Mutating a minibinder against a redoxin domain-containing protein

The target is a redoxin domain-containing protein from Gammaproteobacteria.

Target sequence: MSPRSHLATWAVLLAAPIWAASVANFTLTDQHGTDHELRDYEDVKAVVIMIQGNGCPIVRNALIDLRAVRERFAGDPVRFLMLNSNLQDDAESIRDEAEEWSIDLPILVDDTQEVGKSLALTRTAEMLVIDTRSWSIAYRGPINDRLVYERQRAAADHHYVVDAVEAVLAGERPAVESVAAIGCLINFSGQSEPAPTETHHH

Starting binder sequence: MYTELEEDYYEFVFQMGVMVVDDHPGIEEKDIPEVLEKYVKKSSIFPNFNLSDEEKEEIFDKASESFLEWLKEERKKQ

Nothing here was measured in a laboratory: the structures and the effects on binding are all computational predictions.

What happens when D22→I is made in the binder's first helix? The mutant ranks lower than its parent, the best design so far, and is dropped. Both the aspartate and the isoleucine only graze the target's R60, so the contacts do not explain the drop. One possibility is that a negative charge suits the neighbourhood of this arginine even without a salt bridge.

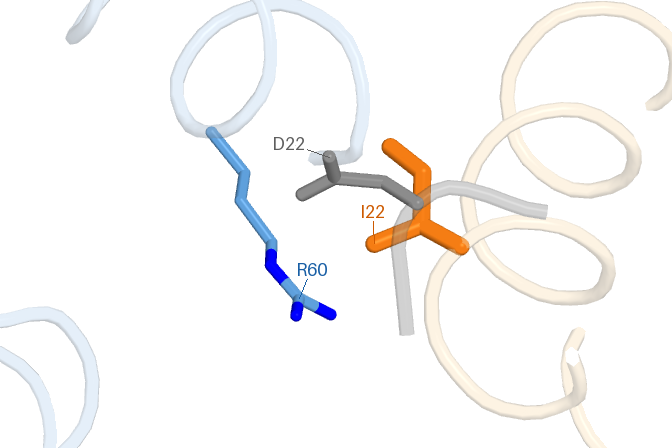
D22→I near the target's R60, with the old side chain in gray, the new one in orange and target residues in blue. Throughout, dashed lines are the polar contacts of just the one model drawn; the text counts only contacts that most of the models share.

How does the binder fare with W70→Y in its third helix? This mutation is predicted to boost binding, and the mutant becomes the parent. The tryptophan lies against the target's R151 and Q152, whereas the tyrosine rests on R151 and forms a hydrogen bond to the backbone of Q152. A smaller ring bearing a hydroxyl may suit this polar loop, keeping an aromatic surface while also satisfying a backbone group. Elsewhere, the binder's D8 loses touch with the target's L185.

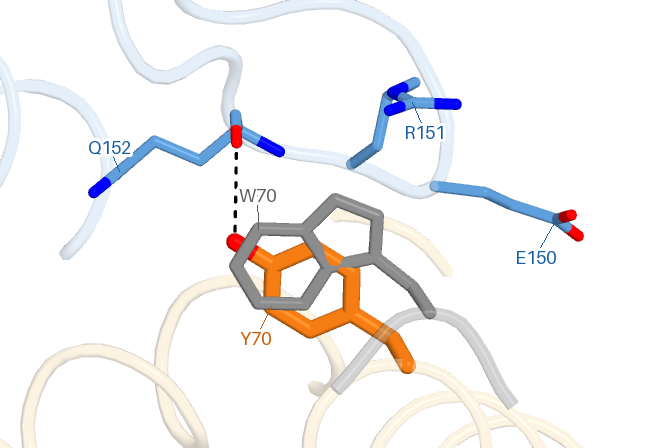
W70→Y beside the target's E150, R151 and Q152.

What is the effect of E11→Q in the first helix? The ranking is about the same, so the parent stays. The glutamate sits against the target's Y149 and hydrogen-bonds to the backbone of E150. Glutamine, similar in shape but neutral, keeps the Y149 contact and gives up the bond. Neither that bond nor the negative charge appears essential, although their losses could offset each other beside the acidic E150.

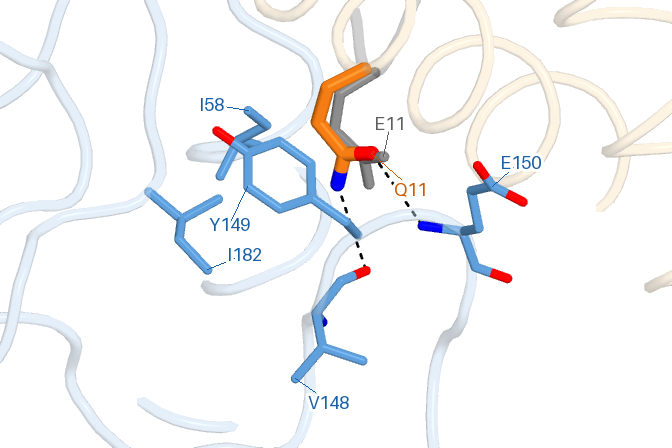
E11→Q among the target's I58, V148, Y149, E150 and I182.

Where does D8→S, also in the first helix, leave the design? It ranks higher, and S8 is carried forward. The aspartate forms a salt bridge with the target's R123, while the serine hydrogen-bonds to that arginine and nestles against L185. Meanwhile the backbone of the binder's N48 gains a hydrogen bond to the target's N187, and that of the binder's S44 loses one to the target's Q88. A small, neutral side chain may be easier to accommodate next to a leucine than a carboxylate, which is costly to strip of water.

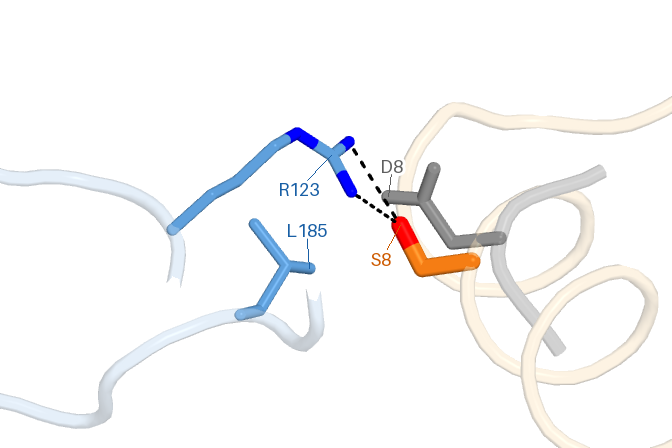
D8→S with the target's R123 and L185.

What follows from M19→W, further along the same helix? Predicted binding is essentially unchanged, and methionine is retained. Both side chains lie against the target's P57, R60 and W101, so the larger ring finds no new partner. The binder's E4 and V18 pick up contacts with the target's L185 and Q152, respectively, while S8 loses its hydrogen bond to R123. This patch seems to accept extra hydrophobic bulk without rewarding it.

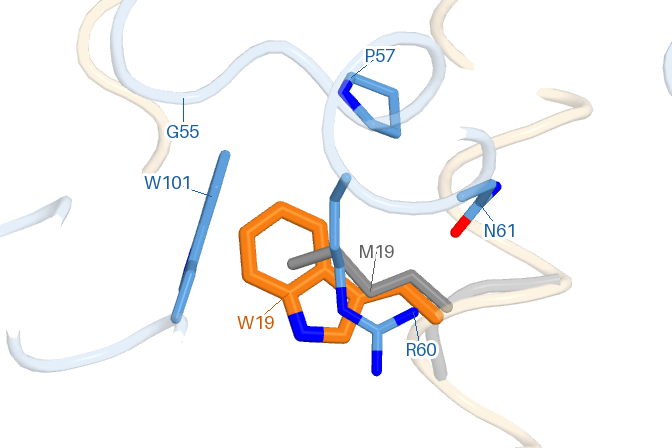
M19→W near the target's G55, P57, R60, N61 and W101.

How does a mutant combining E11→R, N48→Y and D53→E compare? Together the mutations are predicted to boost binding, and all three pass into the new parent. In the first helix, R11 keeps the glutamate's contact with the target's Y149, extends to I58 and I182, and hydrogen-bonds to the backbone of I182 instead of E150. Its long hydrocarbon stem plausibly suits these nonpolar side chains, though its positive charge ends up near the target's R123.

In the binder's loop, N48 hydrogen-bonds to the target's Q88 and, through its backbone, to N187. Tyrosine exchanges those bonds for broader contact with Q88, N187 and P194. Position 53, in the third helix, has no lasting hold on the target in either form. The added contacts at 11 and 48 are the likelier explanation, but no single mutation can be credited.

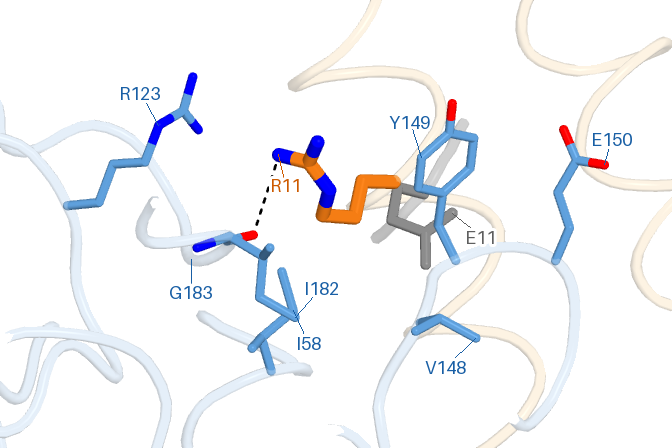
E11→R among the target's I58, R123, V148, Y149, E150, I182 and G183.

What does the charge reversal E57→K do in the binder's third helix? The mutant ranks level with the parent and is set aside. Neither side chain consistently reaches the target, which probably explains why the sign of the charge makes so little difference.

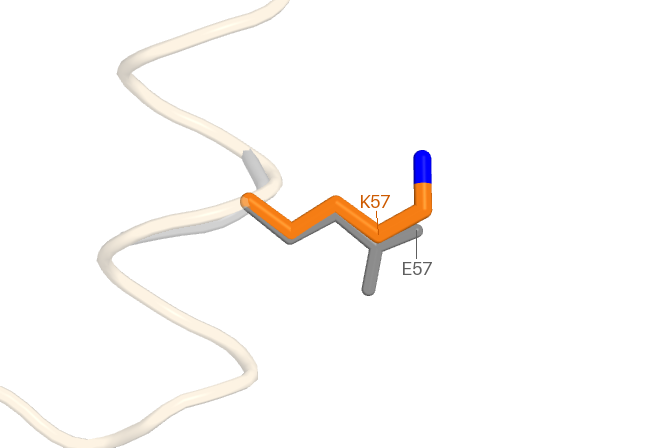
E57→K, with the old binder laid onto the new pose and no target residue close enough to draw.

How does Y10→L in the first helix turn out? There is no appreciable shift in rank, and the parent keeps its tyrosine. That ring touches the target's Y149 and E150, whereas leucine touches only Y149. An aromatic ring seems unnecessary here, and the E150 contact appears dispensable.

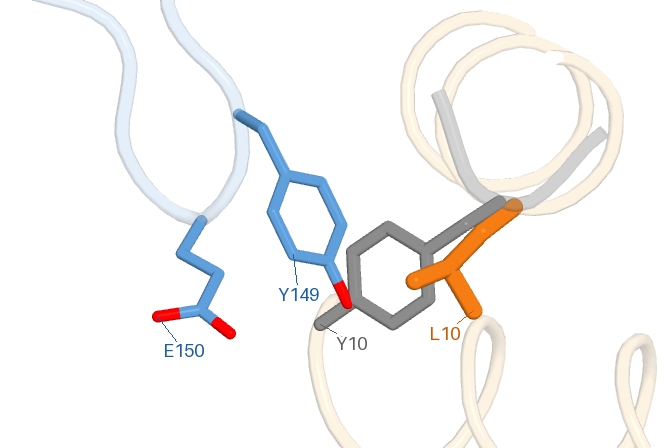
Y10→L beside the target's Y149 and E150.

What comes of E37→H in the binder's second helix? Predicted binding holds steady, and the mutation is not kept. Neither glutamate nor histidine settles against the target. The binder's Y48 also loses contact with the target's N187, at no evident cost.

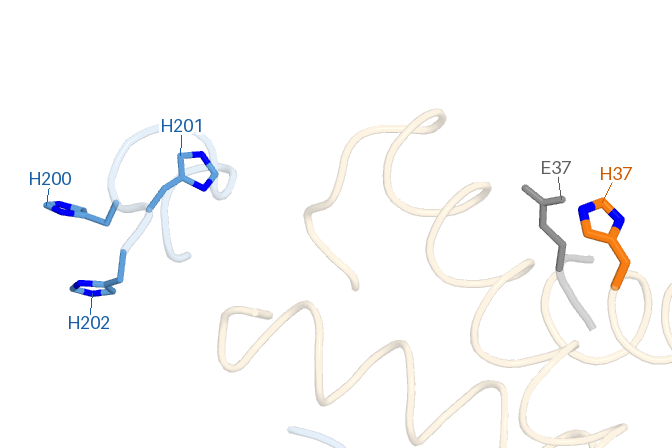
E37→H with the target's H200, H201 and H202.

And what of K41→E in that helix? It ranks much as the parent does, so lysine remains. Position 41 forms no persistent contact with the target whether it is positive or negative, suggesting that it has no charged partner to gain or lose.

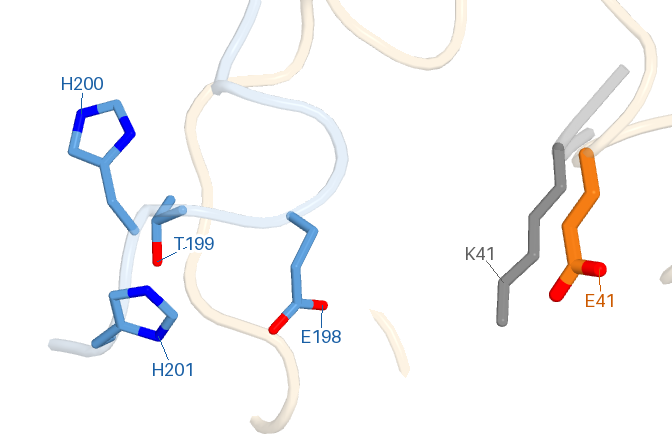
K41→E with the target's E198, T199, H200 and H201.

What is predicted for D61→H in the binder's third helix? Binding is neither boosted nor diminished in the model, and the parent stands. The aspartate has no regular partner on the target, and the histidine ring does not find one.

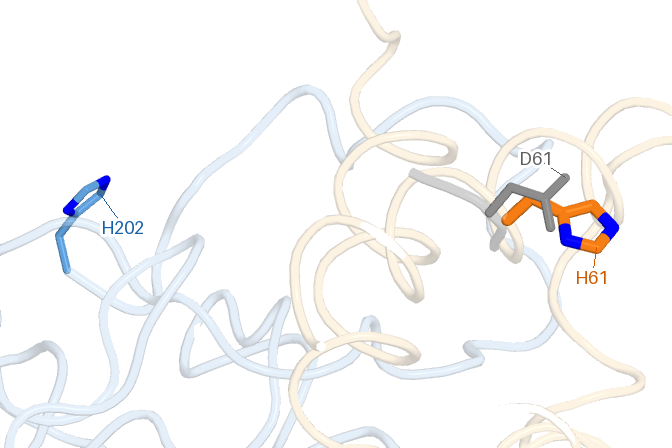
D61→H with the target's H202.

Where does E37→T rank, back in the second helix? It comes out roughly even with the parent, which is retained. The short, branched threonine engages the target no more reliably than glutamate does, so removing the charge seems to matter little.

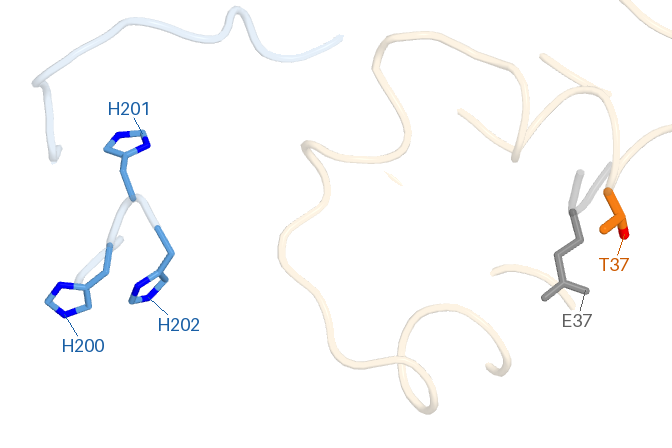
E37→T with the target's H200, H201 and H202.

What happens when Y10→W, Y48→W and K56→R are made together? The ranking hardly moves, and none of them is carried forward. In the first helix, W10 keeps the tyrosine's contact with the target's E150 but leaves Y149. In the loop, W48 retains Q88, N187 and P194 and spreads onto the target's L87, S192 and E193, while the binder's N50 comes to rest on P194 and A195. In the third helix, R56 just brushes the target's A195, where lysine has no lasting contact. The wider footprint brings no net advantage, though gains and losses among the mutations could cancel.

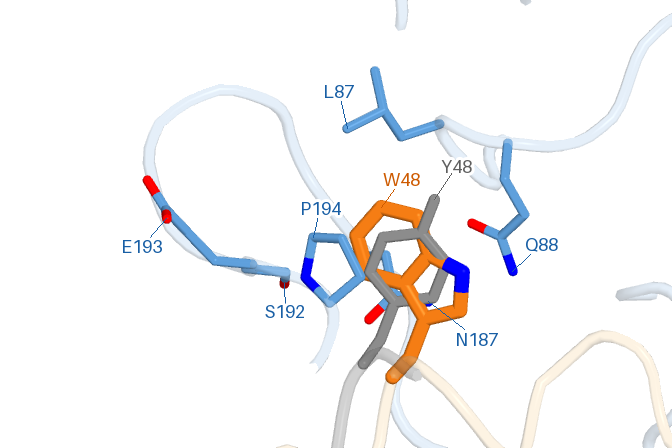
Y48→W among the target's L87, Q88, N187, S192, E193 and P194.

How does K56→R behave alone? This mutant ranks alongside the parent, which again stays. The swap preserves the positive charge, and neither residue holds on to the target. That suggests R56 is not masking a large effect in the preceding combination.

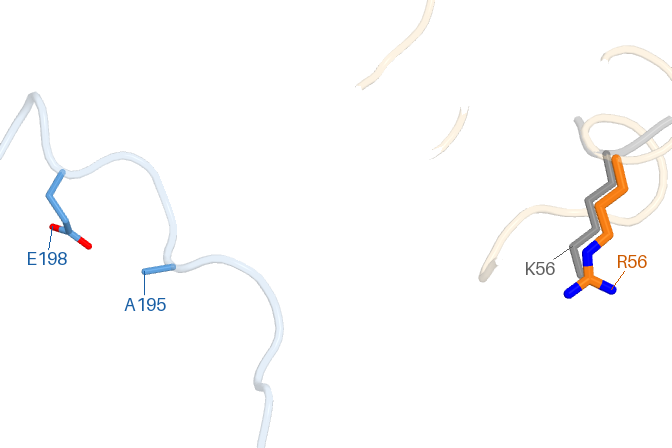
K56→R with the target's A195 and E198.

What results from E37→D in the second helix? Predicted binding is about the same, and glutamate is kept. Aspartate shortens the side chain while preserving its charge, and neither acid maintains contact with the target. Taken with the histidine and threonine mutants, this suggests that position 37 contributes little to the interface.

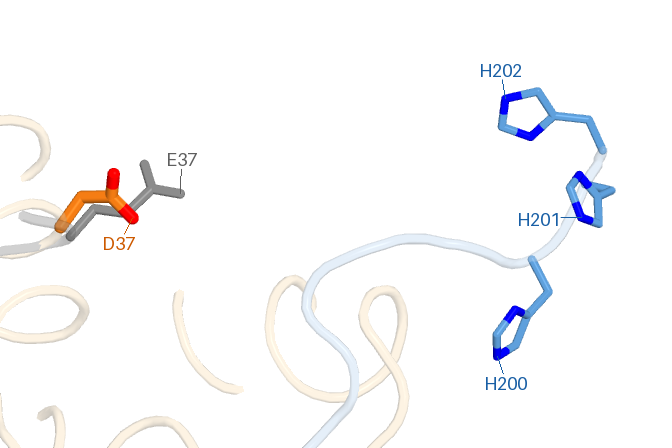
E37→D with the target's H200, H201 and H202.

The best design overall carries D8→S, E11→R, N48→Y, D53→E and W70→Y. It ranks far higher than the starting binder, and its interface is predicted with confidence.

Final binder sequence: MYTELEESYYRFVFQMGVMVVDDHPGIEEKDIPEVLEKYVKKSSIFPYFNLSEEEKEEIFDKASESFLEYLKEERKKQ

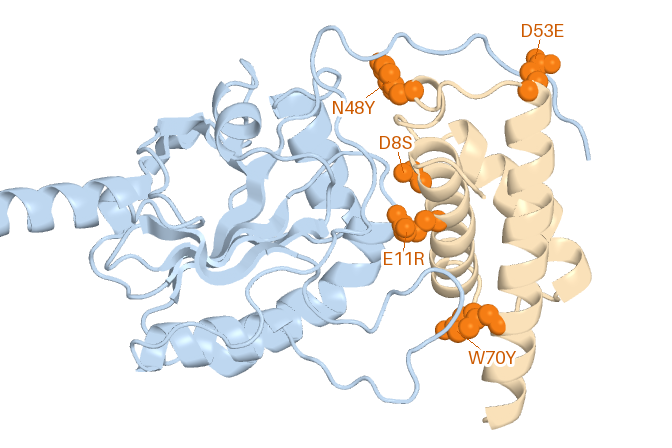
The whole final complex, with the target in pale blue, the binder in pale orange and the side chains that differ from the start as orange spheres.

For this target, the predictions favor an interface carried mainly by the binder's first helix. Its F12, Q15, M16 and M19 gather around the target's P57, offering a largely nonpolar surface, and Q15 also hydrogen-bonds to N61. At the flanks, the acidic E4 and D23 pair with the target's R123 and R60. In the binder's loop, S43 and S44 hydrogen-bond to the backbone of the target's G55 and N54, and I45 covers G55, C56 and C184. Of these binder positions only 19 is varied, so the others' importance is inferred from the modelled structure.

The rankings favor a small, neutral, polar side chain at binder position 8, between the target's R123 and L185. They also favor tyrosine over tryptophan at 70, against R151 and Q152, although its hydrogen bond is not evident in the final model. A long arginine at 11, reaching the target's I58, Y149 and I182, and an aromatic ring at 48, against Q88, N187 and P194, are supported only as part of a combination that includes E53.

The predictions argue against replacing the binder's D22 with isoleucine near the target's R60. They give no reason to add tryptophan's bulk at 10, 19 or 48, or to pursue the substitutions tried at 37, 41, 56, 57 and 61, which lie outside the main interface.